# Designing an antibody against the SPP1 head-tail adaptor

A tyrosine on a helix, with a leucine one turn along, marks this site on the head-tail adaptor of bacteriophage SPP1. The binder is an antibody Fv.

Target sequence: MLVQLLFSIFIKIIKTKQIMAKKTFKDTDGTSFQDVVITTSVANLTKIFGEPDNNNTGEDKVNFVWDMETDEGNVFTIYDWKVGRPLDLDEPVEWHIGARSRSIASDASYEILRELGNLFD

Starting binder: VH: QVQLVQSGSELKKPGASVRISCKASGYSSAAILINWVRQAPGQGLEWMGWINTATGKTTYAQAFTGRFVFSLDTSVNTAYLQINSLEAGDTAVYYCARPKNQYSLYFQYWGQGTLVTVSS VL: QSALTQPPSASGSPGQSVTISCTGTSSEVDSLNFVSWYQQHPGSAPKLIIYEVRKRPSGVPDRFSGSKSGNTASLTVSGLQAEDEADYYCSSPLSNYRWVFGGGTKLTVL

This is the structural model for those sequences.
Amino acid sequence: MLVQLLFSIFIKIIKTKQIMAKKTFKDTDGTSFQDVVITTSVANLTKIFGEPDNNNTGEDKVNFVWDMETDEGNVFTIYDWKVGRPLDLDEPVEWHIGARSRSIASDASYEILRELGNLFD
Amino acid sequence: QVQLVQSGSELKKPGASVRISCKASGYSSAAILINWVRQAPGQGLEWMGWINTATGKTTYAQAFTGRFVFSLDTSVNTAYLQINSLEAGDTAVYYCARPKNQYSLYFQYWGQGTLVTVSS
Amino acid sequence: QSALTQPPSASGSPGQSVTISCTGTSSEVDSLNFVSWYQQHPGSAPKLIIYEVRKRPSGVPDRFSGSKSGNTASLTVSGLQAEDEADYYCSSPLSNYRWVFGGGTKLTVL
């Protein structure tokens, strides 16, 4: 029973990683804002992608950053821009998508929306 | 639980205007894209654009920039499609459709369709 | 015209399997990771049967399945039944929250 449960959890984790955007250790140098945004909360992004880099003081240009890669391994970033105050974790925020191209940013945004949609199913 | 109920069929002459309604019931009031889809007789589905129920922002497919106007009355949870200067080629069934939730990229809920017939 | 191409017709006998293709014809639909499929019976509104390539909404029988390979998505209807006779449309989002439908496939059950 326990071994089969752990195996089932393991298979689900593997399947999830094969078809979702994920945090990356890849170099994000050369990414920039591509006029693509997603509106959601810090809490929601943390639930689907884990913990961001953060300094939620409002004193820096960003409060939160996720360094990410798409299903196909293309790097992108998710960050708030010049909010000027700390964010409440549950408030909706307009997140900038940084990428090396508009096409990558568009793909990334839809992958993020897919994971958000799954979260609220 | 979400239901989209559209107004009844319309028979119009060229040059007139028509306004189709799409009333939502049994749903949350979260920001949702109400999409409009046209189907001419014997033809396929054609995406026309959407209106955002929270902001009123609209997007139109290129072929529908002009005589087609999306609007809202949030007090009665109703979206509208207005077609001005009707032409014979506007004869079609018009559907409203929406995603399951604000994050979905697929149309879970559809209205029953409204037939607009334009003839002289 | 459409960025998604479907065959105009398909047919099969009861109990057989039929596969309907949906091919991206432009860079706007090159991944097809978000394709959805709609079934439409005559006189009725479309009904969602597959989303995100292979997921089924509640109430859709598992004899409907989806897949993709390269720039082609596929809908397979197995154990074909008379009520499966309908028009089938694929759809995909494009950039900036815009959508496209394929031209549709008329499935005939022989």

Structures and outcomes here are all predictions, with no experiment behind them. H: and L: denote the binder's heavy and light chains, each numbered sequentially, and residues without a prefix belong to the target.

Initially, the target's Tyr110 is surrounded by H:Leu105, L:Phe34, L:Pro93 and L:Tyr97. Farther along, H:Tyr103 lies against Leu113, Leu116, Gly117 and Phe120, and H:Lys100 forms a salt bridge with Asp121. Each design is compared with its parent, the best design so far.

## 1. H:Asn101

What happens when H:Asn101 to Met is made in CDR-H3? The design scores far below its parent and is dropped.

The asparagine only grazes Gly117, Phe120 and Asp121, yet with methionine no reliable complex is predicted. A longer, nonpolar side chain may fit poorly there, though such faint contacts hardly explain so large a loss.

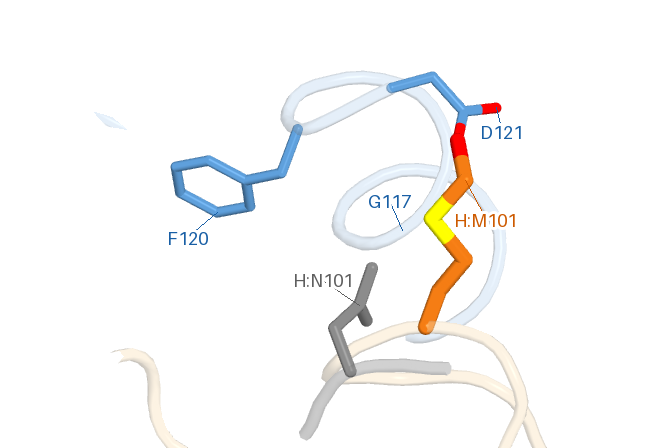
H:Asn101 to Met near Gly117, Phe120 and Asp121, with the old side chain gray, the new one orange and target residues blue. Each close-up shows one of several predicted models, with close polar atoms joined by dashes; only those that persist from model to model count as bonds in the text.

## 2. L:Pro93

How does L:Pro93 to Tyr fare in CDR-L3? Predicted binding is stronger, and this design becomes the parent.

Proline touches Tyr110, while the larger aromatic ring also reaches Leu113, plausibly covering more of the helix's hydrophobic face. The pose shifts too. H:Tyr103 leaves Leu113 and Gly117 to pack against Thr40 and hydrogen-bond to Asn44. The salt bridge from H:Lys100 to Asp121 gives way, and another joins H:Lys57 to Glu94. The gain may reflect this whole rearrangement.

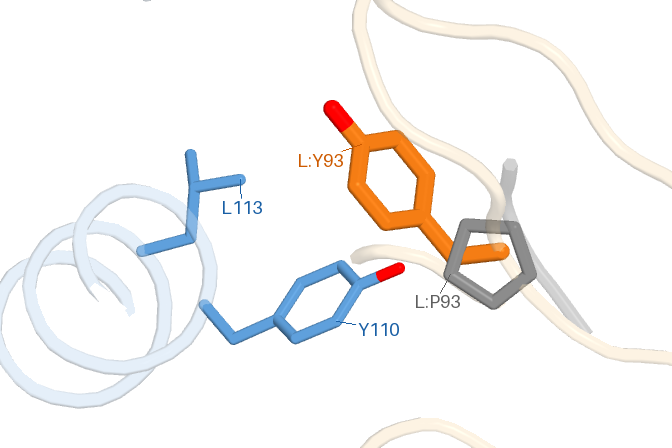
L:Pro93 to Tyr beside Tyr110 and Leu113, with the old binder laid onto the new pose.

## 3. L:Ser95

What about L:Ser95 to Asn, in the same loop? The swap is predicted to be beneficial and is carried forward.

Serine hydrogen-bonds to Arg102. Asparagine instead bonds to Ser106 and Ser109 and rests against Ser106 and Tyr110. Its amide can both donate and accept hydrogen bonds, which probably suits this polar stretch of helix.

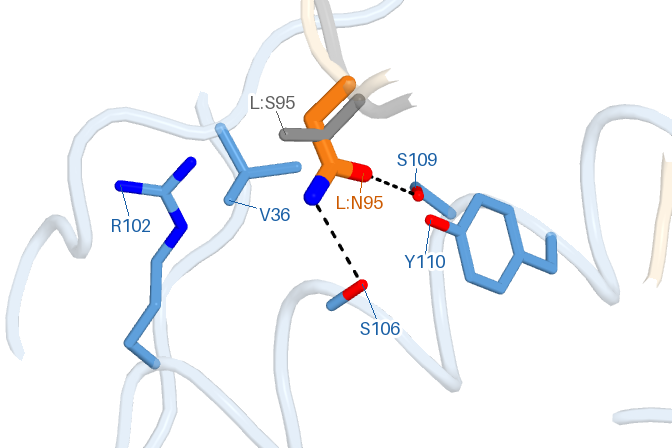
L:Ser95 to Asn among Val36, Arg102, Ser106, Ser109 and Tyr110.

## 4. H:Lys100 and L:Tyr97

How do H:Lys100 to Arg in CDR-H3 and L:Tyr97 to Phe in CDR-L3 do together? They score below the parent, and neither is kept.

Arginine forms a salt bridge with Asp121, where lysine now has no lasting contact. Phenylalanine still touches Leu113 but loses the tyrosine's packing on Ile38 and Thr39 and its hydrogen bond to the Thr39 backbone. Elsewhere, L:Asp30 gains a salt bridge with Arg102 and L:Asn33 bonds to Asp107, while L:Ser31 and L:Phe34 lose some packing. Losing the strand contacts may outweigh the gains, but this pair cannot settle that.

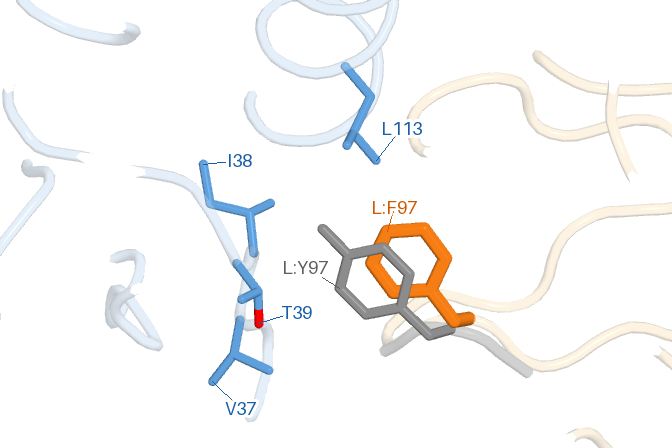
L:Tyr97 to Phe near Val37, Ile38, Thr39 and Leu113.

## 5. H:Tyr103 and L:Phe34

What follows from H:Tyr103 to Trp in CDR-H3, with L:Phe34 to Leu in CDR-L1? Predicted binding is much weaker, so the parent stands.

Tryptophan keeps the packing on Thr40, Leu116 and Phe120 and adds Gly117, but forfeits the hydrogen bonds to Thr40 and Asn44. Leucine retains Tyr110 while losing phenylalanine's reach to Leu113 and Arg114. L:Ser31 and L:Tyr93 also slip off Tyr110. Either swap could be responsible.

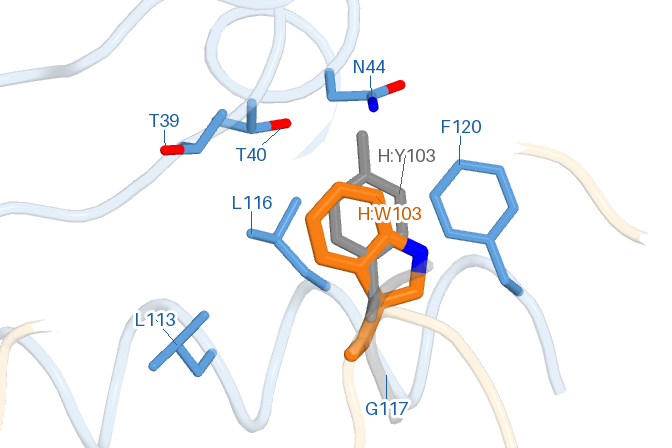
H:Tyr103 to Trp near Thr40, Asn44, Leu116, Gly117 and Phe120.

## 6. H:Leu105 and L:Tyr93

Where does H:Leu105 to Phe in CDR-H3 lead, alongside the reversion L:Tyr93 to Pro? The combination is predicted to be severely damaging and is discarded.

In the parent, both residues lean on Leu113, and the tyrosine also meets Tyr110. The variant has no dependable pose. Proline undoes an earlier gain and phenylalanine may crowd the helix, but their effects cannot be separated.

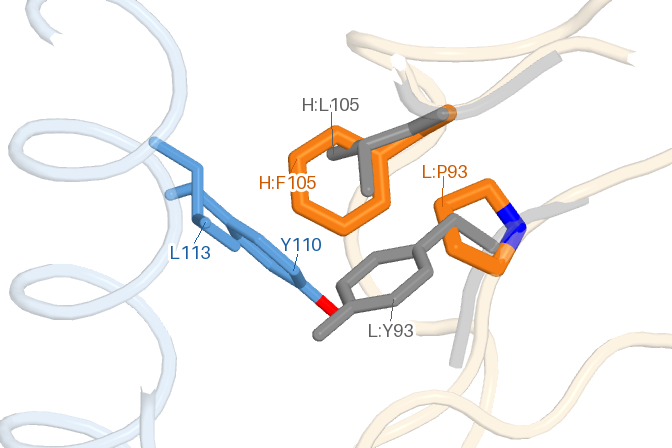
H:Leu105 to Phe and L:Tyr93 to Pro near Tyr110 and Leu113, laid onto the parent's pose.

## 7. H:Lys100 and H:Leu105

And H:Lys100 to Arg paired with H:Leu105 to Ala? This design scores above its parent and replaces it.

Arginine again pairs with Asp121, which lysine does not hold, while alanine gives up leucine's contact with Leu113. H:Asn101 now packs against Phe120 and hydrogen-bonds to Asp121 and the Gly117 backbone. The H:Lys57 bridge to Glu94 disappears, as does packing of L:Ser31 on Tyr110 and L:Phe34 on Arg114. Arginine's reach and alanine's small size may let CDR-H3 settle against the helix's end, but the credit belongs to the pair.

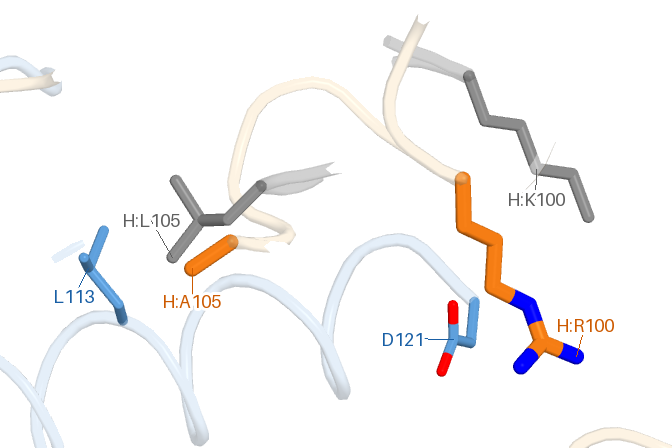
H:Lys100 to Arg and H:Leu105 to Ala, with Leu113 and Asp121.

## 8. L:Tyr97

What does L:Tyr97 to Phe do alone? It is predicted to be deleterious, and tyrosine stays.

The ring leaves Ile38 and Thr39 for Leu113, and the hydrogen bond to the Thr39 backbone vanishes. Since the side chains differ only by a hydroxyl, that group probably tethers the ring to the strand. This swap could also account for the loss in design 4.

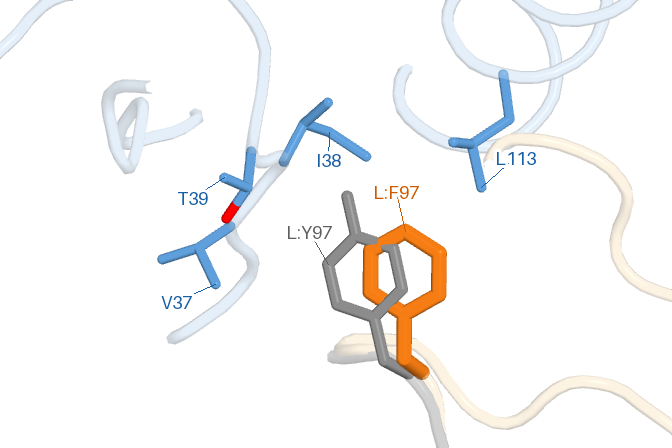
L:Tyr97 to Phe near Ile38, Thr39 and Leu113.

## 9. L:Ser31 and L:Tyr97

How does L:Tyr97 to Phe fare with L:Ser31 to Asn in CDR-L1? Predicted binding is weaker, and both swaps are set aside.

Serine only brushes Ser106 and Asp107, whereas asparagine hydrogen-bonds to Asp107. Phenylalanine again trades the strand for Leu113, and H:Asn101 loses touch with Phe120. The new bond apparently cannot offset these losses.

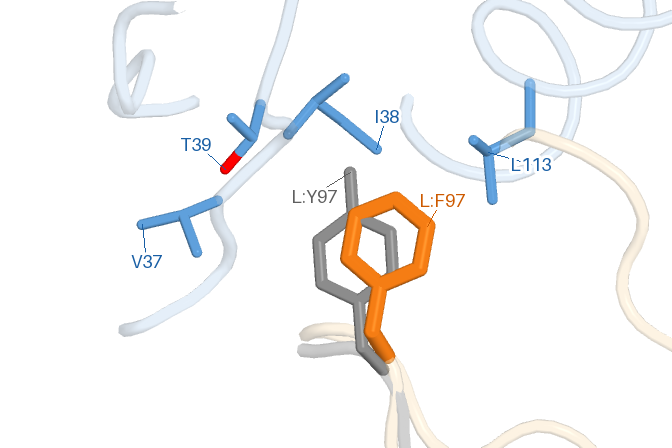
L:Tyr97 to Phe, with Val37, Ile38, Thr39 and Leu113.

## 10. L:Asp30

What comes of L:Asp30 to Glu in CDR-L1? The swap is predicted to be neutral, leaving the parent in place.

Aspartate packs against Arg102 and forms a salt bridge with it. The longer glutamate touches both Arg102 and Ser106 but lacks the bridge, and L:Asn33 loses its bond to Asp107. The extra packing may roughly balance this.

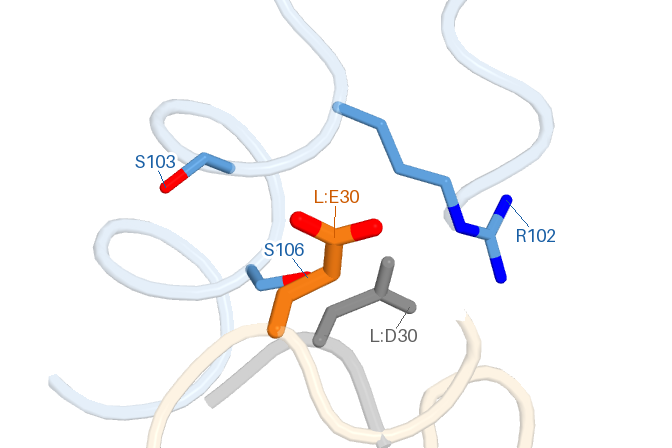
L:Asp30 to Glu near Arg102, Ser103 and Ser106.

## 11. H:Tyr103

How does the binder respond to H:Tyr103 to Val? It scores far below the parent, which keeps its tyrosine.

That tyrosine hydrogen-bonds to Thr40 and Asn44 while lying against Thr40, Leu113, Leu116 and Phe120. With valine, no trustworthy pose emerges. Short and nonpolar, it presumably can neither span this patch nor satisfy its polar edge.

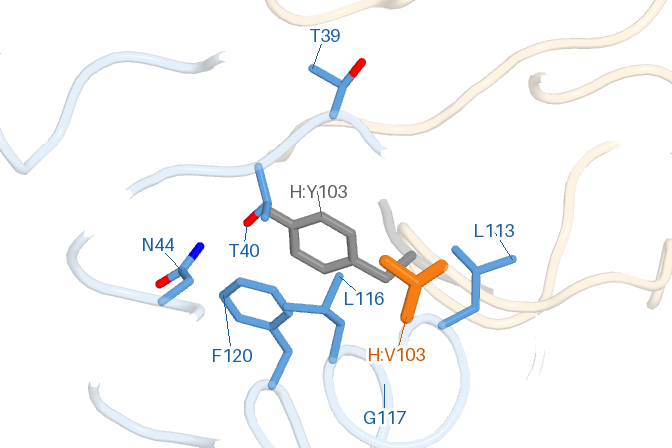
H:Tyr103 to Val near Thr40, Asn44, Leu113, Leu116 and Phe120.

## 12. L:Trp99

What is the effect of L:Trp99 to Tyr in CDR-L3? It is predicted to be damaging and is not retained.

Neither residue makes lasting contact with the target, so direct contacts offer no explanation. L:Tyr97 does lose its packing on Thr39, suggesting that tryptophan supports the loop from within the antibody.

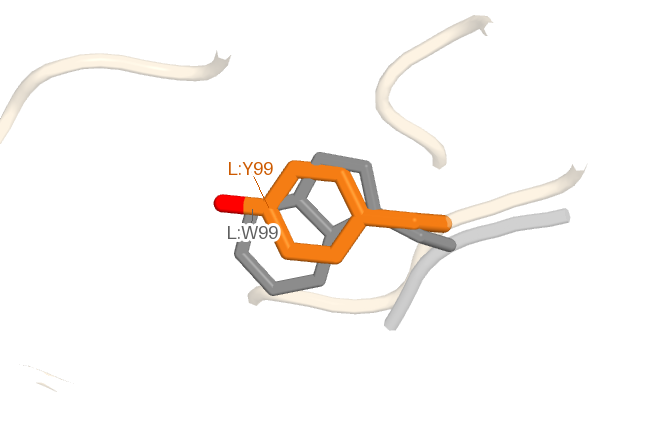
L:Trp99 to Tyr, with no target residue close enough to draw.

## 13. H:Ala30 and L:Asp30

What if H:Ala30 to Thr in CDR-H1 accompanies L:Asp30 to Glu? The pair is predicted to be tolerated, scoring about level with the parent, which remains.

Neither alanine nor threonine engages the target steadily. Glutamate again adds contact with Ser106, this time preserving the Arg102 salt bridge. Since glutamate is neutral with or without that bridge, its exact geometry seems to matter little.

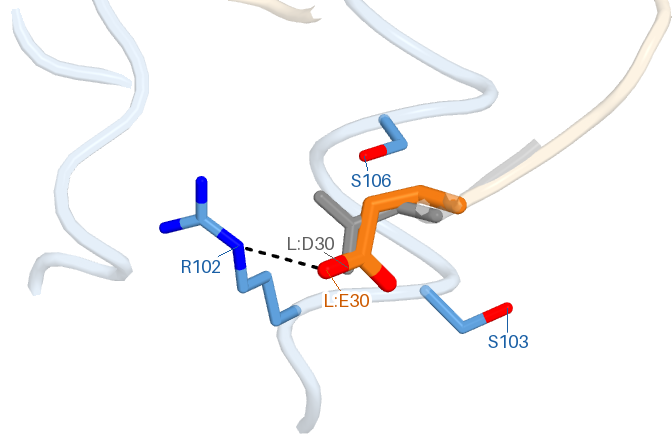
L:Asp30 to Glu beside Arg102, Ser103 and Ser106.

## 14. L:Glu52 and L:Asn96

How do L:Glu52 to Val in CDR-L2 and L:Asn96 to Leu in CDR-L3 turn out? Predicted binding is far weaker, and neither goes forward.

In the parent, glutamate rests against Tyr110, while asparagine touches Val37 and hydrogen-bonds to the backbone of Asp35 and Val37. The variant yields no credible pose. Leucine's side chain cannot form hydrogen bonds, a plausible cause, but valine may be equally responsible.

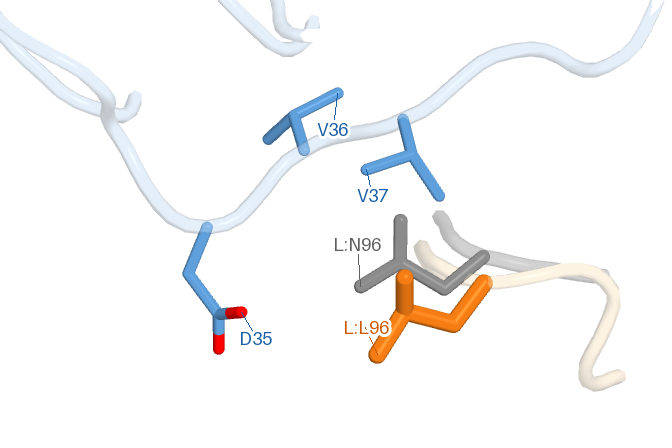
L:Asn96 to Leu near Asp35, Val36 and Val37, laid onto the parent's pose.

## 15. L:Tyr93

What does L:Tyr93 to Leu bring? The design scores far below its parent and is rejected.

Tyrosine presses against Leu113, which leucine scarcely reaches. L:Tyr97 picks up contact with Leu113 and H:Lys57 regains Glu94, but L:Asp30 loses Arg102 and L:Asn33 loses Asp107. Hydrophobicity alone seems insufficient here, and the ring may help position the light chain.

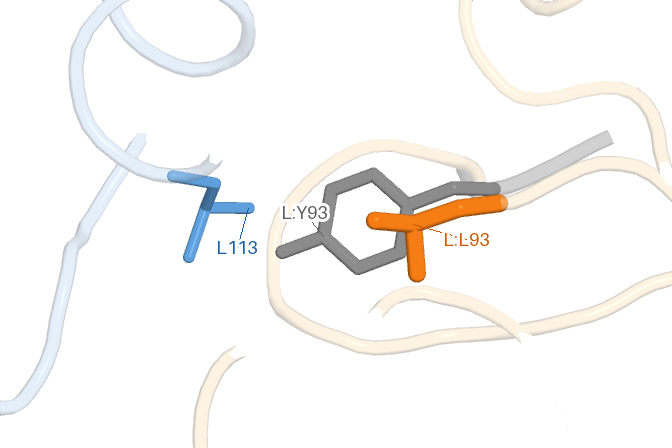
L:Tyr93 to Leu beside Leu113.

## What this target wants

Design 7 is the best overall, carrying L:Pro93 to Tyr, L:Ser95 to Asn, H:Lys100 to Arg and H:Leu105 to Ala. It scores far above the start, with moderate confidence in its predicted interface.

Final binder: VH: QVQLVQSGSELKKPGASVRISCKASGYSSAAILINWVRQAPGQGLEWMGWINTATGKTTYAQAFTGRFVFSLDTSVNTAYLQINSLEAGDTAVYYCARPRNQYSAYFQYWGQGTLVTVSS VL: QSALTQPPSASGSPGQSVTISCTGTSSEVDSLNFVSWYQQHPGSAPKLIIYEVRKRPSGVPDRFSGSKSGNTASLTVSGLQAEDEADYYCSSYLNNYRWVFGGGTKLTVL

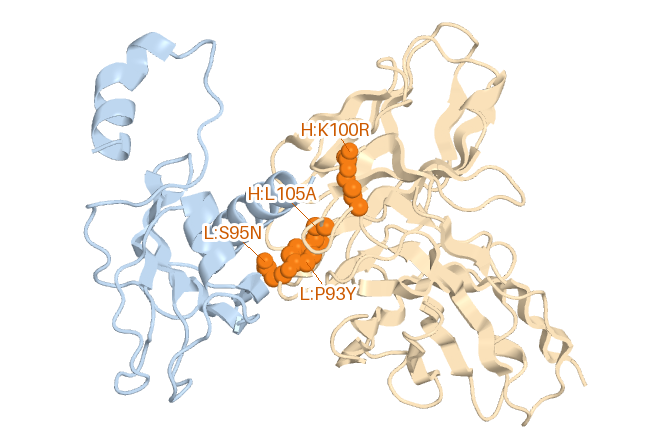
The final complex, with the target pale blue, the binder pale orange and side chains that differ from the start as orange spheres.

The predictions favor aromatic cover on the helix, with L:Tyr93 on Leu113 and L:Phe34 across Tyr110 and Leu113, although the latter is never varied alone. They also favor tyrosines where packing meets hydrogen bonding: H:Tyr103 between Thr40, Asn44 and the hydrophobic patch around Leu116, and L:Tyr97 at the Thr39 backbone.

Around this core, the preferred design uses amides. L:Asn95 meets Ser106 and Ser109, L:Asn96 the backbone of Asp35 and Val37, and H:Asn101 Gly117 and Asp121. Charges complement the edges, with H:Arg100 facing Asp121, favored in company with the small H:Ala105, and either acidic residue at L:30 facing Arg102.

The predictions argue against replacing L:Tyr93 or H:Tyr103 with smaller aliphatic residues, removing the hydroxyl of L:Tyr97, or putting methionine at H:101. They also favor keeping L:Trp99, despite its lack of steady contact with the target.